The target is a bacterial anti-sigma factor antagonist: MEQSSPKIAVQYVGDVVLVVPTDEKLLEEPDIQALEDSILPLVEDGTGVELVISFENVKFLSSAVLGLLIRLSKKVYENQGKMHLCCIDQKIYEIFKITRLDKVFEIYDSRDEAVSSF

The starting nanobody, numbered sequentially along its chain: QVQLQESGGGLVQPGGSLRLSCAASGFDSDVLLMSWVRQAPGEGREWVSDINVVTGKTYYADSVKGRFTIARDNVKNTLYLLMDSLKSDDTAVYYCARNALSRRAFRITQYWGQGTQVTVSS

Predicted starting complex, target first:
């Protein structure tokens, strides 16, 4: 059952769960917690979930979002799933490269690439 | 507490092959990347290779691409570096490293082994 939440839009592309955060700015802890609460039910009950998170609306984020992504990645991995990220703003992506998070997460330029790479 | 122990180094002729091992006691579930790094005498540390322990994807420095292979055995909790076509400038101490992501922060914490010496003697 899709949860009704103003924090994400959810689409299913075949077996892939495509999650699109709706906020332009993911800076405050309450907003990030709400984001986590919206995404977690999509992955915690299933085995082998194929999750895509598209940051196409996000222009600003804080380090707390990375904590969320790490927690989600571990949960998905524990349940034999895969998590792909896409559409990350170039300035934000440079931070991923500096911190080596581009090697930790599977990151793609577009939704189509992220979905088709499973 | 996770301990990293490298082994398999030694003296080898140019063009030779060597397999390095890195035994990790109690592989930490927070580790998402494992790496090989080397340090030649009088030089800084040079990144050699990474493996994503979740996805299995591998990455190599240009200087070793096509000659070295990183691999991981999940059952034995062991990281390997297979080195072929060795050259004298591959001479270095090779370190295994684990890269753990700090929760709620933009930070990677690296933990290192003691290293194993590889010497390629012409």
């Amino acid at each position: 059952m899709e949860q009704s939440s103003p924090k994400i839009a959810v689409q299913y592309v075949g077996d892939v769960v495509l999650v699109v955060p709706t906020d332009e700015k993911l800076l405050e802890e309450p907003d990030i917690q709400a984001l986590e609460d919206s995404i977690l039910p999509l992955v915690e009950d299933g085995t082998g979930v194929e999750l895509v998170i598209s940051f196409e609306n996000v222009k600003f984020l804080s380090s707390a979002v990375l904590g969320l992504l790490i927690r989600l990645s571990k949960k998905v991995y524990e349940n034999q799933g895969k998590m792909h990220l896409c559409c990350i703003d170039q300035k934000i992506y440079e931070i991923f490269k500096i911190t080596r998070l581009d090697k930790v997460f599977e990151i793609y330029d577009s939704r189509d690439e992220a979905v088709s790479s499973f | 507490q996770v301990q990293l122990q490298e082994s398999g180094g030694g003296l080898v002729q140019p063009g030779g092959s060597l397999r390095l091992s890195c035994a990790a006691s109690g592989f930490d579930s927070d580790v998402l990347l494992m790496s090989w790094v080397r340090q030649a005498p009088g030089e800084g540390r040079e990144w050699v290779s990474d493996i994503n322990v979740v996805t299995g994807k591998t990455y190599y420095a240009d200087s070793v691409k096509g000659r070295f292979t990183i691999a991981r055995d999940n059952v034995k909790n062991t990281l390997y570096l297979l080195m072929d076509s060795l050259k004298s400038d591959d001479t270095a101490v090779y370190y295994c490293a684990r890269n753990a992501l700090s929760r709620r922060a933009f930070r990677i914490t690296q933990y290192w082994g003691q290293g194993t010496q590889v010497t390629v003697s012409s």

All structures and changes in binding described here are computational predictions, not measurements.

## Round 1: L101→Y

What does L101→Y, in the binder's CDR3, do to the starting design?

Result: Predicted binding is improved, and this variant becomes the current lead. Leucine rests against target I70 alone, whereas tyrosine also covers L66 and G67, suggesting that the broad ring fits this surface better. Binder F106 gains a backbone hydrogen bond to target S63, although binder L33 loses target V104 and binder N99 loses its hydrogen bond to target R100.

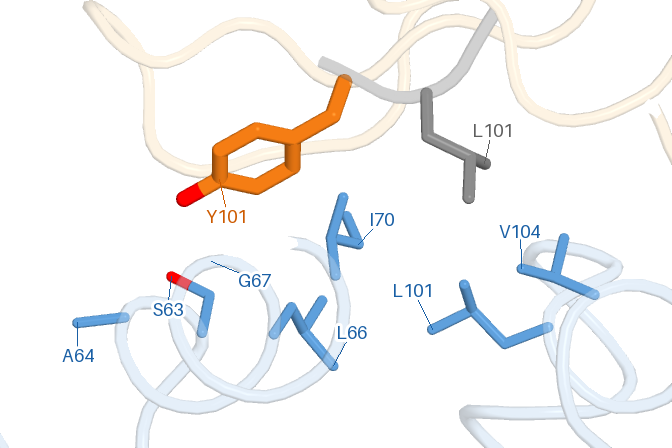
L101→Y, with the old side chain in gray, the new one in orange, and target residues including L66, G67 and I70 in blue. Each close-up shows one of several predicted models, with close polar atoms joined by dashes; the discussion ignores those that don't recur across predictions.

## Round 2: D50→S and F106→Y

How does the current lead respond to D50→S in CDR2 with F106→Y in CDR3?

Result: The pair is predicted to impair binding severely. Serine cannot replace the salt bridge from binder D50 to target R100. Tyrosine keeps the phenylalanine's contacts with target S63 and A64 and adds a hydrogen bond to E29, so the lost charge pairing is the likelier cause, though neither mutation is tested alone.

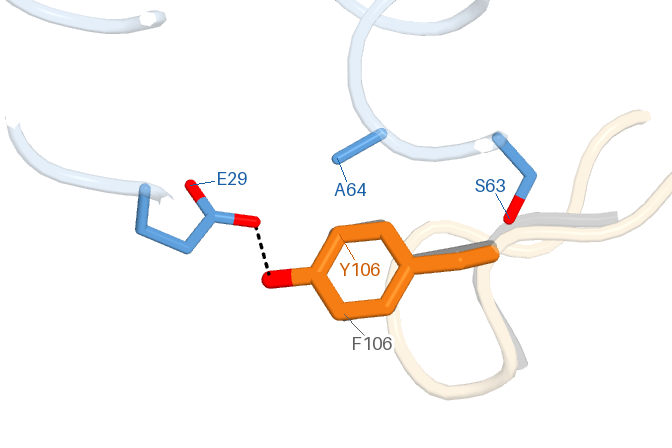
F106→Y beside target E29, S63 and A64.

## Round 3: L33→K

What follows when L33→K puts a positive charge in CDR1?

Result: The nanobody is far less likely to bind, by the model. Leucine lies against target R100 and K103, whose long hydrocarbon stems can accommodate a nonpolar neighbour. With lysine, the model cannot place the binder reliably, plausibly because the new charge repels those two residues.

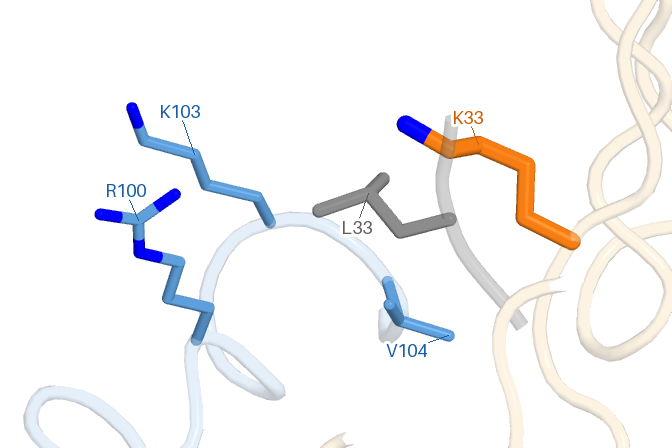
L33→K near target R100, K103 and V104.

## Round 4: Y101→D

How does a short, acidic side chain fare in CDR3, with Y101→D?

Result: Predicted binding is reduced. Aspartate retains target I70 but gives up L66 and G67, probably being too small and polar for this patch. Binder L32 also loses target V104, while binder F106 loses its contact with target A64 and its backbone hydrogen bond to S63.

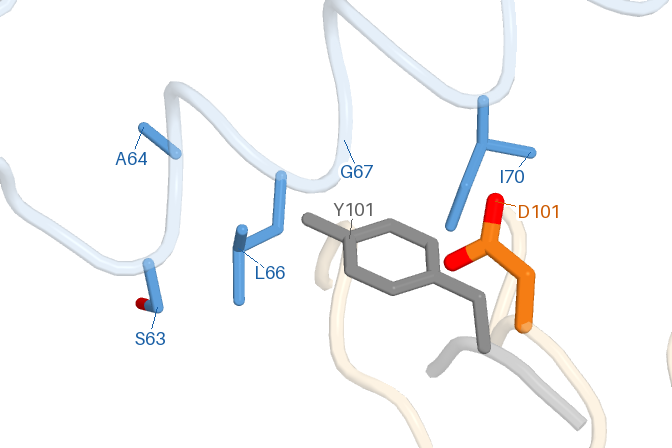
Y101→D with target S63, A64, L66, G67 and I70.

## Round 5: L33→K and Y59→S

What happens when L33→K in CDR1 is combined with Y59→S in CDR2?

Result: The combination is expected to reduce affinity sharply. In the current lead, L33 meets target R100 and K103, and binder Y59 grazes target K103 and E106. The variant has no dependable bound arrangement. Since L33→K alone does much the same, the serine's effect cannot be separated out.

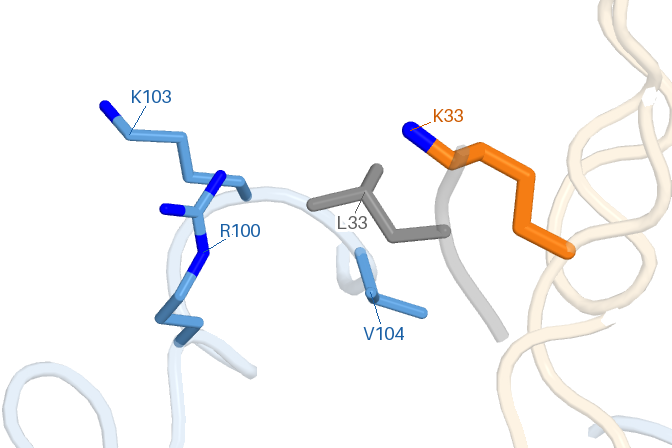
The L33→K site, with target R100, K103 and V104.

## Round 6: Y59→M and I108→S

What is the effect of Y59→M in CDR2 together with I108→S in CDR3?

Result: These mutations are predicted to be very harmful. Methionine loses the tyrosine's light contact with target K103 and E106. Serine stays against target T99 and hydrogen-bonds to its backbone, but lacks the isoleucine's contact with target L101. Binder L33, N52 and F106 also lose interactions. The new bond apparently cannot make up for these losses, to which either mutation may contribute.

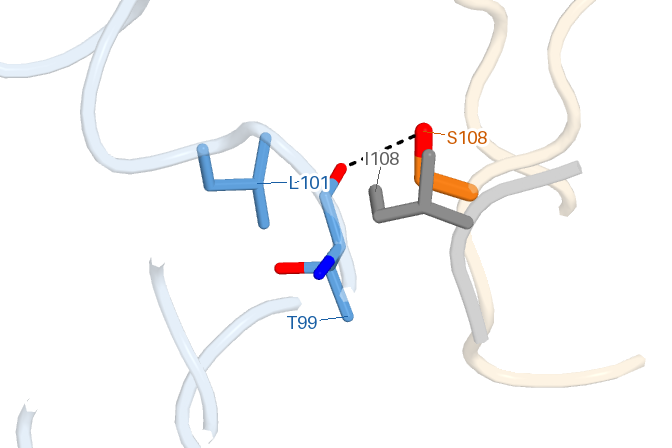
I108→S next to target T99 and L101.

## Round 7: L32→G and T55→S

How do L32→G in CDR1 and T55→S in CDR2 affect the current lead?

Result: Predicted binding is greatly reduced. Beforehand, the leucine nestles against target I70 and V104, and the threonine against Y77. Afterwards, the complex is too uncertain for contacts to be read. Removing the leucine's entire nonpolar side chain is a plausible cause, but the serine may share the blame.

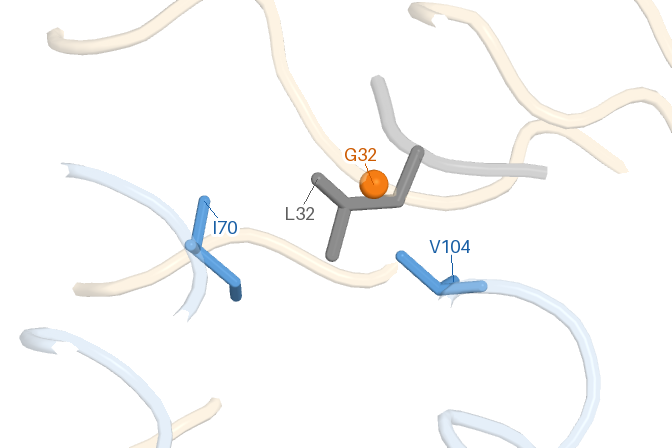
L32→G opposite target I70 and V104.

## Round 8: L33→N and D50→G

What comes of pairing L33→N in CDR1 with D50→G in CDR2?

Result: By the model, this variant is much less likely to bind, and no reliable complex emerges. The mutations remove both the leucine lying along target R100 and K103 and the aspartate paired with R100. That presumably deprives this basic patch of its nonpolar and charged partners at once.

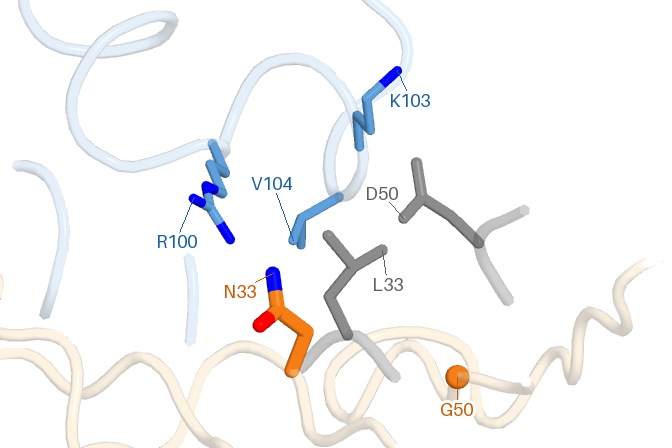
L33→N and D50→G with target R100, K103 and V104.

## Round 9: N52→Y and Y101→Q

How does the binder fare with N52→Y in CDR2 and Y101→Q in CDR3?

Result: Together they are predicted to impair binding heavily. In the current lead, N52 hydrogen-bonds to the backbone of target K103 and V104, while binder Y101 covers target L66, G67 and I70. A bulky ring at position 52 might crowd that backbone, but the variant's placement is too doubtful to confirm this.

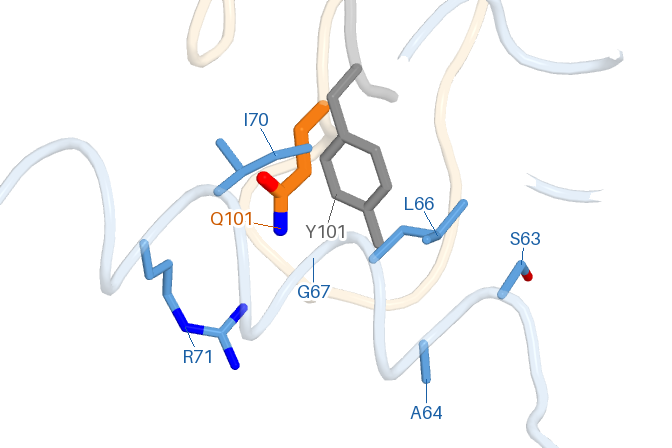
Y101→Q among target L66, G67, I70 and R71.

## Round 10: Y101→Q

What does the CDR3 mutation Y101→Q do by itself?

Result: It is expected to reduce affinity. Glutamine only brushes target G67 and I70 and misses L66, all of which tyrosine covers. With leucine and aspartate also ranking below tyrosine, a broad ring seems the best fit. The drop is milder than in round 9, implying that N52→Y adds harm there.

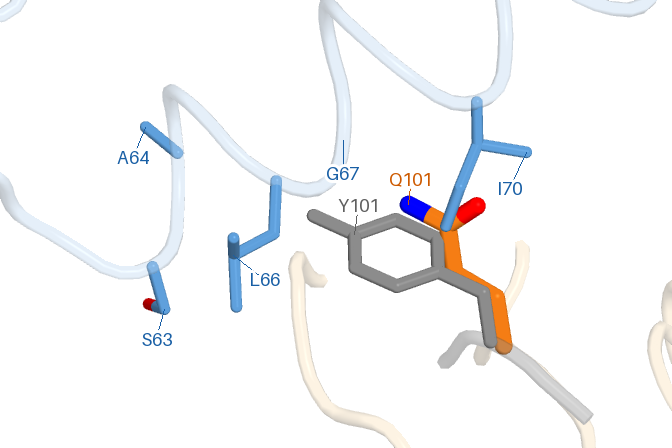
Y101→Q alongside target L66, G67 and I70.

## Round 11: V54→T and T55→N

What do the neighbouring CDR2 mutations V54→T and T55→N bring?

Result: They are expected to enhance affinity, and both join Y101 in the current lead. Position 54 keeps target Y77 but lets go of K74, while position 55 trades contact with Y77 for a hydrogen bond to target E106. Binder W47 replaces L33 against target R100. The asparagine's longer polar reach may explain the gain, though its contribution is not isolated.

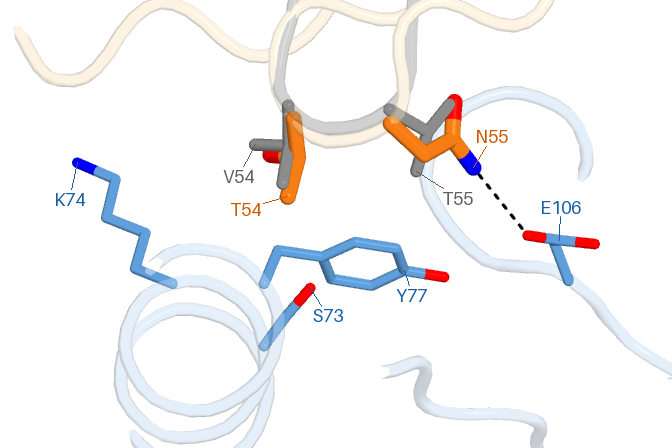
V54→T and T55→N near target K74, Y77 and E106.

## Round 12: N52→V and F106→N

How does the current lead respond to N52→V in CDR2 with F106→N in CDR3?

Result: The pair is predicted to be helpful, and both mutations are carried forward. Position 52 exchanges hydrogen bonds to the backbone of target K103 and V104 for nonpolar contact with V104. Position 106 loses its backbone hydrogen bond to target S63 and only skims A64, G67 and R71.

Meanwhile, binder L33 regains target R100 and V104, binder W47 leaves R100, and binder Y59 hydrogen-bonds to the backbone of target K103. A compact valine may let this region settle more snugly, but neither mutation can be credited alone.

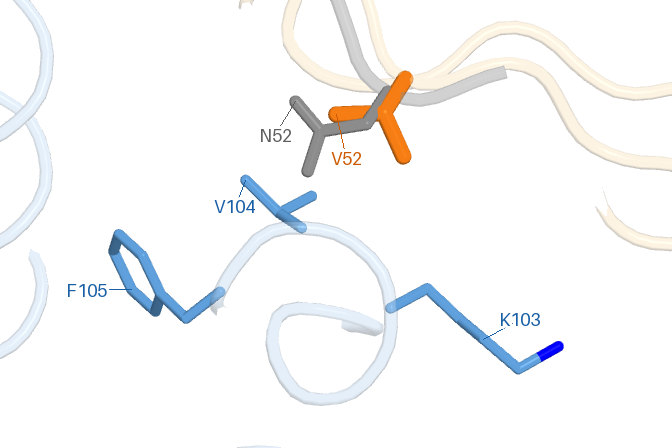
N52→V beside target K103, V104 and F105.

## Round 13: Y59→N

What happens when Y59→N swaps a CDR2 ring for a small amide?

Result: The model makes this variant less likely to bind. Tyrosine leans on target K103 and hydrogen-bonds to its backbone, whereas asparagine, probably too short, makes no lasting contact. Binder L33 also loses target V104.

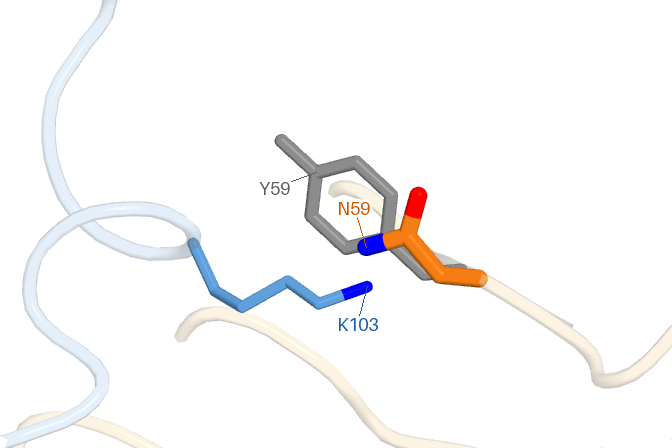
Y59→N and target K103.

## Round 14: V31→L

What is the effect of lengthening a CDR1 side chain with V31→L?

Result: Predicted binding is essentially unchanged, and the current lead keeps valine. Neither side chain engages the target consistently, which likely explains why the extra carbon matters little.

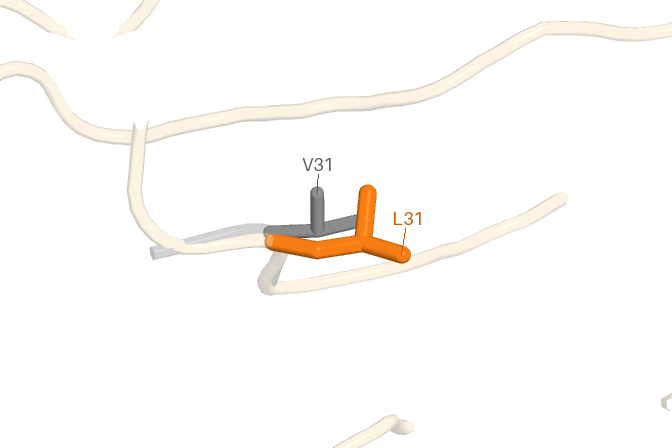
V31→L, with no target residue near enough to draw.

## Round 15: T54→F

How does an aromatic ring fare in CDR2, with T54→F?

Result: The mutation is predicted to be harmless but brings no clear gain, so threonine stays. Threonine only grazes target Y77, while phenylalanine lies against S73, Y77 and V104, and binder N106 settles against target A64. The contacts do not explain why this added packing earns nothing.

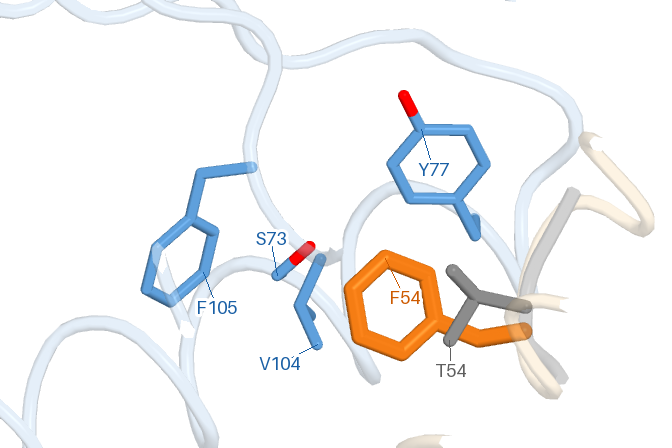
T54→F among target S73, Y77, V104 and F105.

## Round 16: R107→T and I108→V

What follows from the adjacent CDR3 mutations R107→T and I108→V?

Result: They are predicted to impair binding. Position 107 has no persistent target partner before or after. Isoleucine at 108 spans target I70, T99 and L101, but the shorter valine reaches only T99, a likely cause, although the arginine's removal may also matter. Binder Y59 loses its hydrogen bond to target K103. New contacts from binder N55 to target Y77 and from binder N99 to the backbone of target T99 do not compensate.

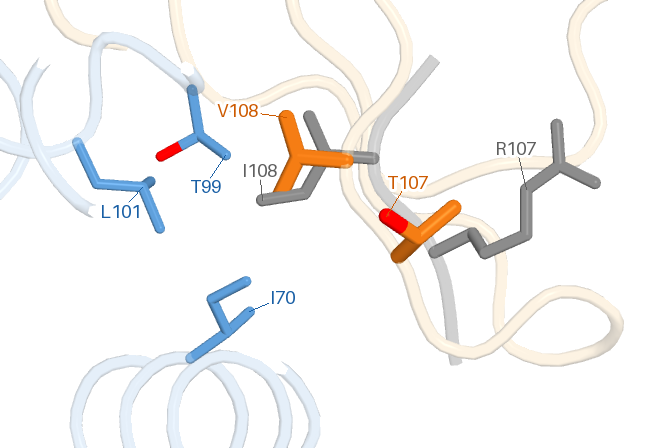
R107→T and I108→V with target I70, T99 and L101.

## Round 17: K57→N and I108→H

What do K57→N in CDR2 and I108→H in CDR3 do together?

Result: They are expected to reduce affinity greatly. Position 57 stays in faint contact with target E106. Histidine keeps target T99 and L101 but loses I70, and binder Y101 loses a hydrogen bond to target R71. The flat, polar ring probably fits less well than isoleucine, though it is not tested alone.

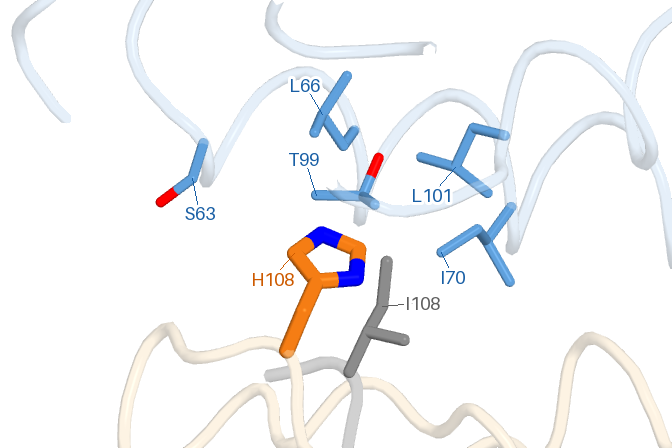
I108→H near target I70, T99 and L101.

## What this target wants

The best design, from round 12, carries N52→V, V54→T, T55→N, L101→Y and F106→N. Its interface is confidently modelled, and its predicted binding is greatly improved over the start.

Its sequence: QVQLQESGGGLVQPGGSLRLSCAASGFDSDVLLMSWVRQAPGEGREWVSDIVVTNGKTYYADSVKGRFTIARDNVKNTLYLLMDSLKSDDTAVYYCARNAYSRRANRITQYWGQGTQVTVSS

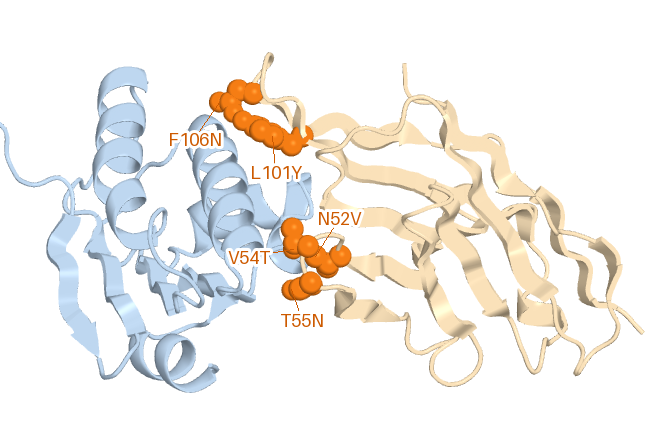
The whole final complex, with the target pale blue, the binder pale orange, and side chains that differ from the start as orange spheres.

Around target I70, the predictions favor broad, largely nonpolar coverage. Binder Y101 lies across target G67, I70 and R71 and hydrogen-bonds to R71. Binder L32 also meets I70, and binder I108 spans target I70, T99 and L101.

Around target R100 and K103, they favor negative charge beside nonpolar packing. Binder D50 forms salt bridges with both, L33 and a compact V52 cover neighbouring target V104, and binder Y59 reaches the K103 backbone. Binder D30 pairs with target K74 and binder S35 hydrogen-bonds to R100, though neither is varied.

The predictions argue against lysine at binder position 33, aspartate or glutamine at 101, and asparagine at 59. Paired mutations also suggest keeping L32, D50 and I108 and avoiding a bulky ring at 52. Positions 31 and 54 tolerate the larger side chains tried, and extra contacts alone do not ensure better predicted binding.